Designing a minibinder against a bacterial Uma2 family endonuclease

An arginine on a helix, next to a patch of hydrophobic side chains, is the most distinctive residue of this site. The target is a bacterial Uma2 family endonuclease, and the binder is a 66-residue miniprotein.

Target sequence: MRAQVARRPFTTEEYHRMAEAGILSEDDRVELIEGEIVRMSPIGTRHSACVDRLNALFTSRLHRRAIVRVQNPIVLSRWTEPQPDLSILKPRADFYAERHPRPPDVLLVVEVAETSGDYDRGTKLALYAGARIPEVWIVDVPGHAIEVYRSPALRSYRERRRLAGAQRVAPGAFPRTAFRAADILG

Starting binder: MKEYTRKEIKEMMKEFAKEEEKLTGKKWKAKKDPEFVFVREDDTVYMFTPEEFVELYFELMEELAQ

Predicted starting complex, target first:
Amino acid sequence: MRAQVARRPFTTEEYHRMAEAGILSEDDRVELIEGEIVRMSPIGTRHSACVDRLNALFTSRLHRRAIVRVQNPIVLSRWTEPQPDLSILKPRADFYAERHPRPPDVLLVVEVAETSGDYDRGTKLALYAGARIPEVWIVDVPGHAIEVYRSPALRSYRERRRLAGAQRVAPGAFPRTAFRAADILG
Amino acid sequence: MKEYTRKEIKEMMKEFAKEEEKLTGKKWKAKKDPEFVFVREDDTVYMFTPEEFVELYFELMEELAQ
Repeated sequence: MRAQVARRPFTTEEYHRMAEAGILSEDDRVELIEGEIVRMSPIGTRHSACVDRLNALFTSRLHRRAIVRVQNPIVLSRWTEPQPDLSILKPRADFYAERHPRPPDVLLVVEVAETSGDYDRGTKLALYAGARIPEVWIVDVPGHAIEVYRSPALRSYRERRRLAGAQRVAPGAFPRTAFRAADILG
Repeated sequence: MKEYTRKEIKEMMKEFAKEEEKLTGKKWKAKKDPEFVFVREDDTVYMFTPEEFVELYFELMEELAQ
């Protein structure tokens, strides 16, 4: 039997070193979840369309009031660095070139769920709540609805809503900027 | 353990990945930075010191010689 080192959890620092060394690449579509490198679900056309609509809507309506980050990492802890479909971030002059966003920088996380809904509602939502991300939207593509989570507790959100059709939602950070569910879901 | 140069370790890494791919049928890659050797088997990543990796490399070479 060859000597093999037992797998252990990796820190975000170690994870970044792996990427810099080239053992992980953009094509791998992975994220770091509680020290484990996890492959993200494949992206379908309906998922991509929702992300593109959200990007267009957020960029046009929020303009200089926020940075819209699309499918790029945020660092929740030294053990967890997810890659949400969108993050709405506080403005910074460097657009986070010096460091990845951390929870105090994040106003909203959006996950577009086509085939990953159980994972997004279970594992990822709990991680966002524990990191004190103030608001999470889960865009339920098969269900044609948007789930809105606010007021983070230890492992969950105290406020939960489900919206569809002509119903509107505004991010808590931008209460006068409402979006129709149908404009996101198409 | 004999001290190996970075170039020597990189050559061992290439041979290791090639031979493991033949033996297992899985995709293998190896990369390094100044402190660690990273070895990947499909989606699983391992992190070794150079000394640990060299030990693993020679174990593989002994196995192939049989």

Nobody has measured binding here, so every structure and outcome below is a computed prediction.

In the starting complex, binder Asp33 and Glu35 pair with that arginine, Arg17, while binder Phe38 and Val45 cover the hydrophobic patch. Each design is built on and compared with the baseline, meaning the best design so far.

1. With K31L and F36R, the binder likely ranks far below the baseline. In the baseline, binder Lys31 on strand 1 rests against target Ala21, Gly22 and Ile23, and binder Phe36 on strand 2 lies against target Arg17. The variant has no reliable placement. Repulsion between the new arginine and Arg17 is a plausible cause, though losing the lysine may also matter.

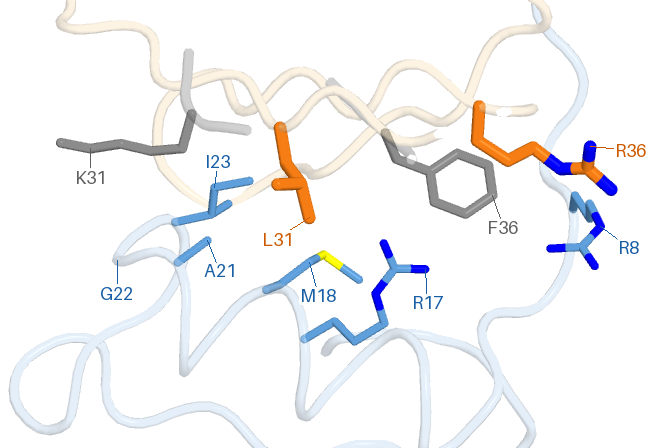
K31L and F36R near target Arg17, Ala21 and Ile23, with old side chains gray, new ones orange and target residues blue. These views use one predicted model apiece and draw its polar contacts as dashes; the description keeps to bonds found in a majority of the models.

2. K7E in helix 1 and P50Y in helix 2 are predicted to strengthen binding. Neither binder position keeps a consistent contact with the target before or after, so the contacts do not explain the gain. Both edits enter the baseline.

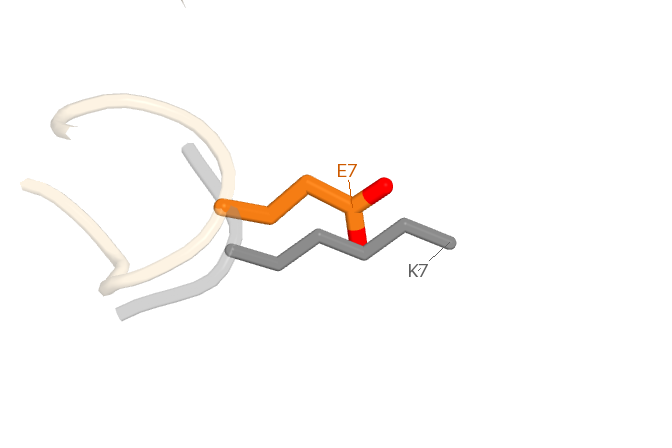
K7E, with no target residue close enough to draw.

3. E41R and Y46V, in strands 2 and 3, strongly disfavor binding in the prediction. Binder Glu41 only brushes target Arg2, and its replacement finds no lasting partner. Binder Tyr46 sits against target Val5, whereas valine just grazes Val5 and Phe10. Lost packing and a positive charge near Arg2 could both contribute.

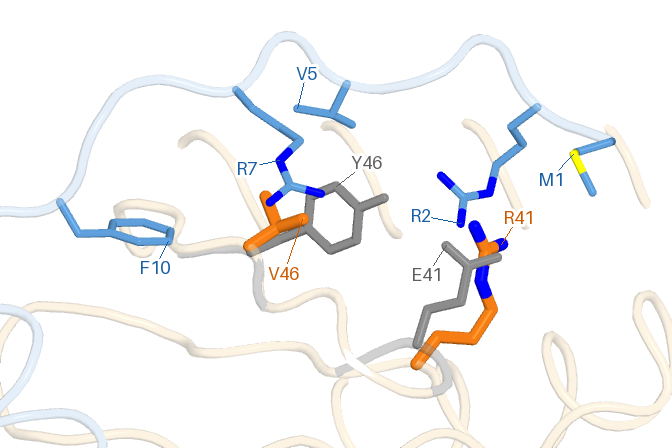
Y46V and E41R with target Arg2, Val5 and Phe10.

4. The F38L and Y46I variant's predicted affinity is far lower than the baseline's. Binder Phe38, on strand 2, nestles among target Arg17, Met18, Ala21 and Ile23, while binder Tyr46 covers target Val5. No dependable complex emerges after the edits. Both replacements are hydrophobic, which suggests that ring size or shape matters at one or both positions.

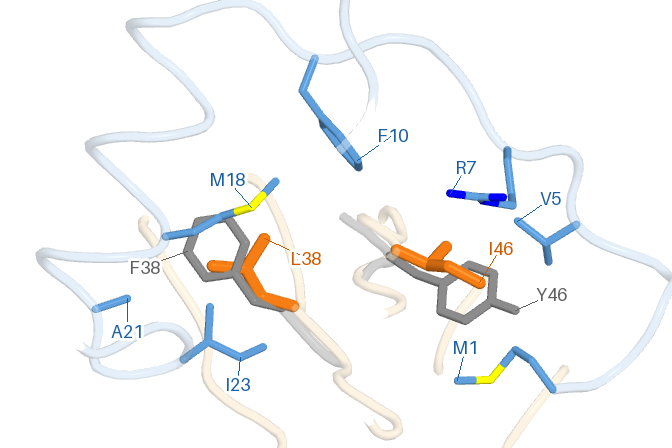
F38L and Y46I with target Val5, Met18, Ala21 and Ile23.

5. With D33N and F48A, the binder is expected to fall far below the baseline. Binder Asp33 on strand 1 forms a salt bridge with target Arg17, and binder Phe48 on strand 3 leans on target Val5. Asparagine keeps the shape without the charge, and alanine removes the ring. Either loss might explain why the variant cannot be placed with confidence.

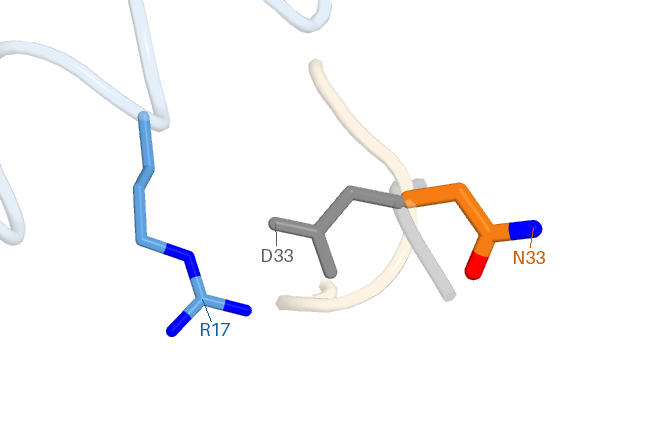
D33N beside target Arg17, with the variant laid onto the earlier design's pose.

6. D33L in strand 1 and E35S in the following loop are predicted to weaken binding greatly. Both binder carboxylates pair with target Arg17 in the baseline, and neither replacement can form a salt bridge. The bound arrangement becomes uncertain, consistent with this arginine needing acidic partners.

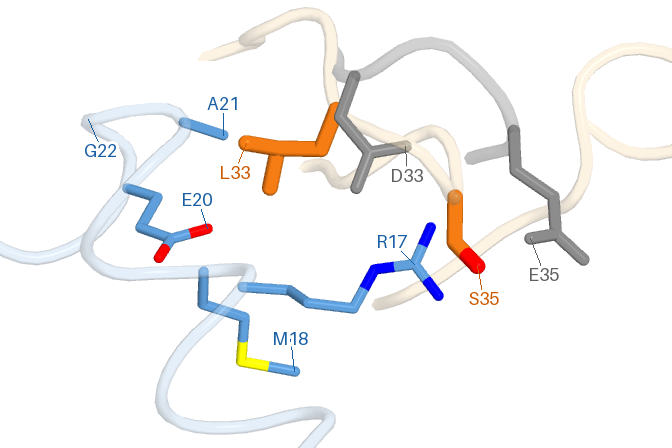
D33L and E35S near target Arg17 and Ala21, overlaid on the earlier design's pose.

7. R40E and D43L, in strand 2 and the next loop, heavily disfavor modelled binding. Binder Arg40 lies along target Ile23, hydrogen bonds to its backbone and pairs with target Asp28. It also sits near target Arg39, the salt bridge partner of binder Asp43. The variant has no convincing pose, so any relief of repulsion from Arg39 seems outweighed by the lost pairings.

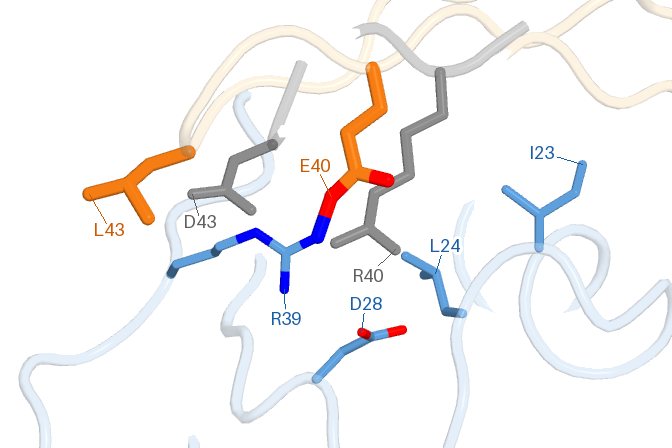
R40E and D43L with target Ile23, Asp28 and Arg39.

8. The K32M, D42N and V45Y variant's computed affinity is higher than the baseline's. On strand 3, binder Val45 contacts target Met18 and Ile37, whereas tyrosine reaches Phe10, Ile23, Leu24 and Ile37. Binder position 32 still skims target Ala21, and loop position 42 still has no regular partner. Fuller coverage of the hydrophobic patch is the likeliest explanation, although V45Y is not tested alone. All three edits carry forward.

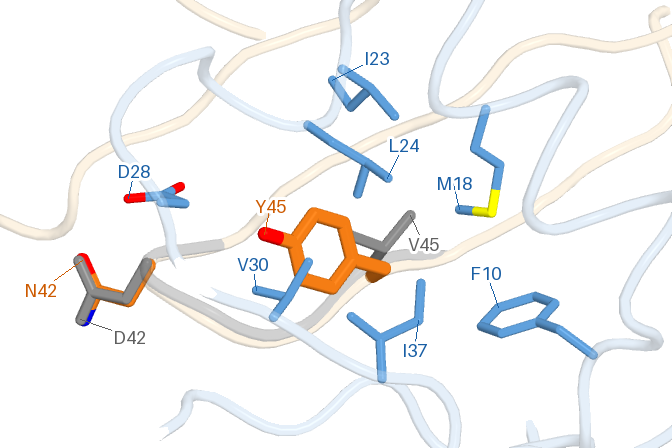
V45Y and D42N with target Phe10, Ile23, Leu24 and Ile37.

9. With A30F, Y45M and L60Q, the binder likely ranks below the baseline. Binder Met45 keeps the tyrosine's partners and adds target Met18, while position 30 grazes target Ile23 either way. In helix 2, Gln60 loses the leucine's faint contact with target Arg2, and binder Leu56 also comes off that arginine. The cost could lie there, or in trading a rigid ring for a flexible chain.

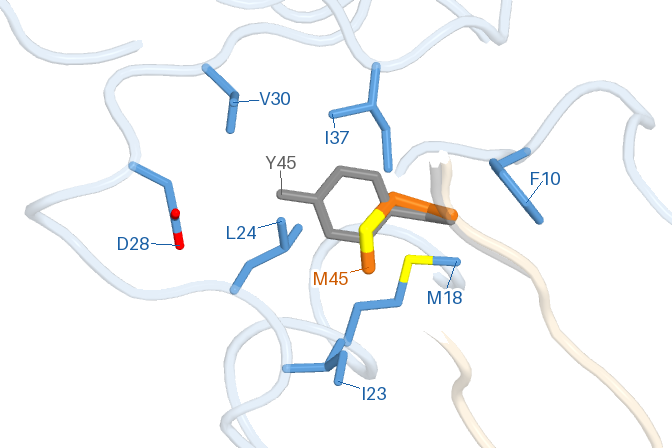
Y45M among target Phe10, Met18, Ile23, Leu24 and Ile37.

10. D33L and E41L in the binder's strands are expected to weaken binding sharply. Binder Asp33 pairs with target Arg17, whereas binder Glu41 hardly reaches target Met1. The variant has no trustworthy placement, and the missing salt bridge is the stronger suspect.

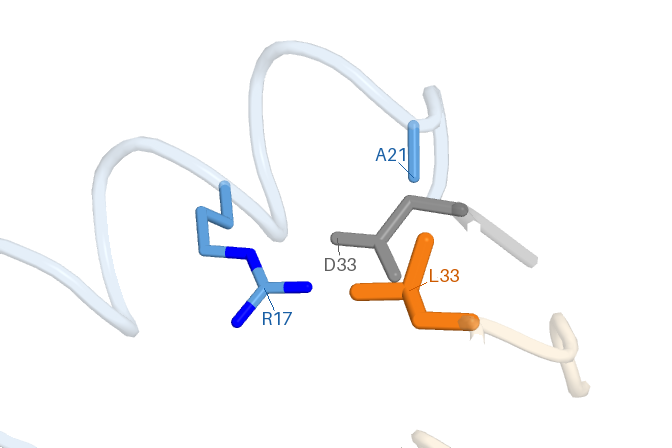
D33L with target Arg17 and Ala21.

11. L23Y in helix 1 and D33G in strand 1 strongly disfavor predicted binding. Binder Tyr23 settles against target Arg2, which leucine only brushes, and binder Glu63 gains packing there too. However, Gly33 loses the bridge to target Arg17, binder Phe36 comes off Arg17, and binder Leu56 comes off Arg2. The new contacts apparently cannot compensate, and glycine may also loosen the strand.

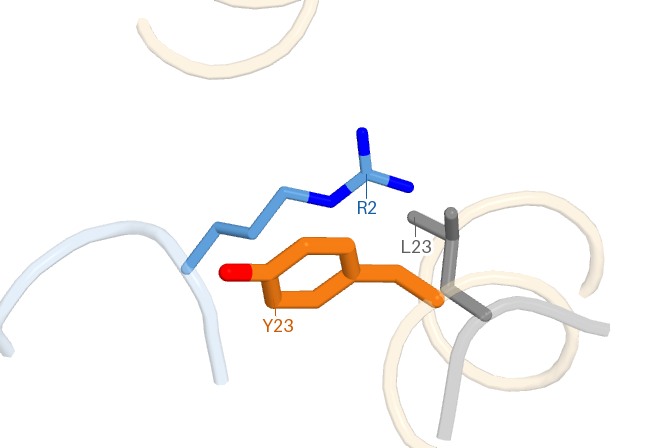
L23Y beside target Arg2.

12. The K31W, F38K and M47V variant's modelled affinity is far lower than the baseline's. Binder Lys31 and Phe38 both cover target Ala21 and Ile23, and binder Met47 on strand 3 meets target Phe10 and Glu14. The new complex is too uncertain to read. Burying a lysine in the hydrophobic patch is probably costly, but the bulky tryptophan and shorter valine may contribute.

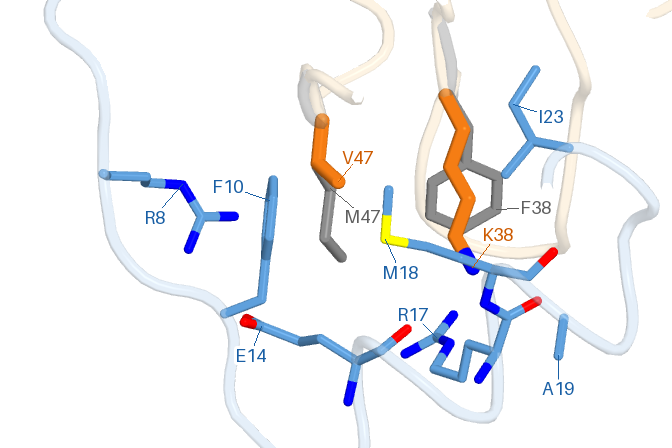
F38K and M47V near target Phe10, Glu14 and Met18, overlaid on the earlier design's pose.

13. With A30E and Y45D, the binder likely ranks far below the baseline. Binder Ala30 on strand 1 just reaches target Ile23, while binder Tyr45 lies among target Phe10, Ile23, Leu24 and Ile37. No clear binding mode remains, plausibly because a short, charged aspartate is poorly suited to those nonpolar neighbors.

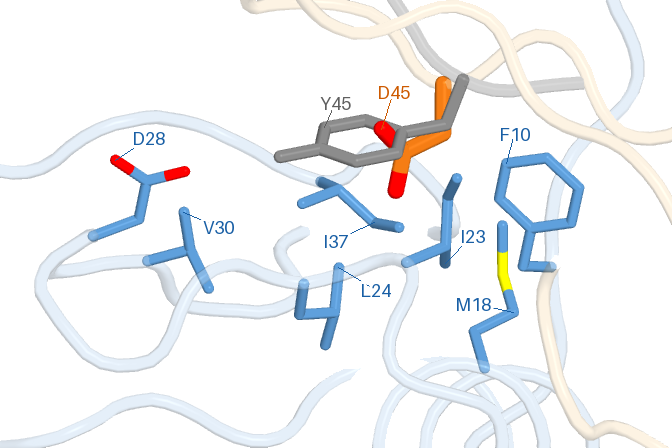
Y45D near target Phe10, Leu24 and Ile37, overlaid on the earlier design's pose.

14. K31Q and R40D in strands 1 and 2 are computed to weaken binding severely. Both original side chains lie against target Ile23, and binder Arg40 bridges to target Asp28. The variant cannot be positioned reliably. As in design 7, an acid facing Asp28 may turn attraction into repulsion, though neither design isolates that change.

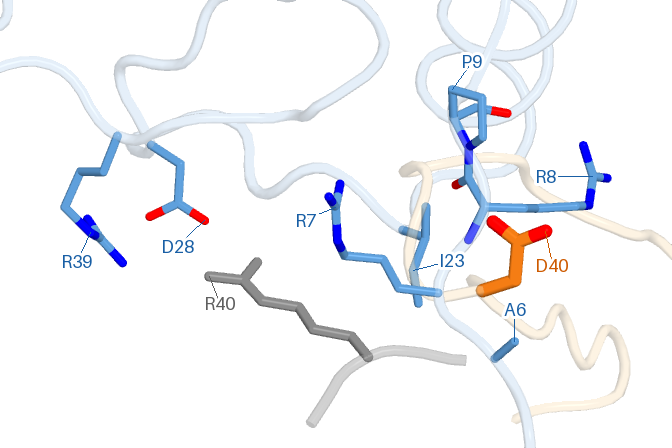
R40D near target Ile23, Asp28 and Arg39, overlaid on the earlier design's pose.

15. A17V in helix 1 and F36D in strand 2 favor binding in the prediction. Binder position 17 has no persistent target contact with either side chain. Binder Asp36 replaces the phenylalanine's packing against target Arg17 with a salt bridge, while binder Leu56 loses contact with target Arg2. The added charge pairing is the probable benefit, which fits the poor result with arginine here in design 1. Both edits are kept.

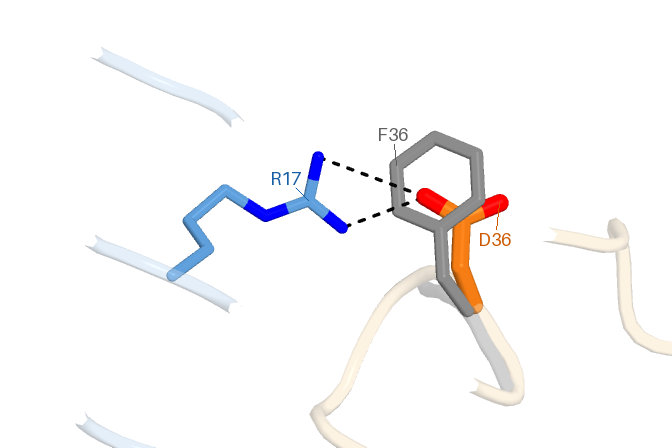
F36D beside target Arg17.

Design 15 is the overall best and is predicted to be far better than the start. It carries K7E, A17V, K32M, F36D, D42N, V45Y and P50Y.

Final binder: MKEYTREEIKEMMKEFVKEEEKLTGKKWKAKMDPEDVFVRENDTYYMFTYEEFVELYFELMEELAQ

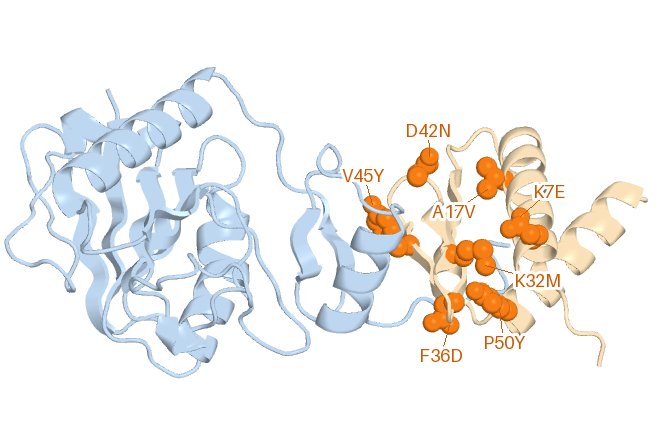
The final complex, with the target pale blue, the binder pale orange and side chains that differ from the start as orange spheres.

So what does this target want? Every design combines edits, so the preferences at single positions are inferences. The predictions favor acidic side chains at binder positions 33, 35 and 36, around target Arg17. They favor aromatic rings at binder positions 38 and 45, over the patch formed by target Phe10, Met18, Ala21, Ile23, Leu24 and Ile37. Around that core, they favor keeping binder Lys31 against target Ile23, binder Arg40 opposite target Asp28, and binder Asp43 opposite target Arg39, with large hydrophobic side chains at binder positions 46 to 48 covering target Met1, Val5 and Phe10. In the binder, they argue against removing the charge at 33, putting a base at 36 or an acid at 40, shrinking the interface aromatics, or burying a charge at 38 or 45.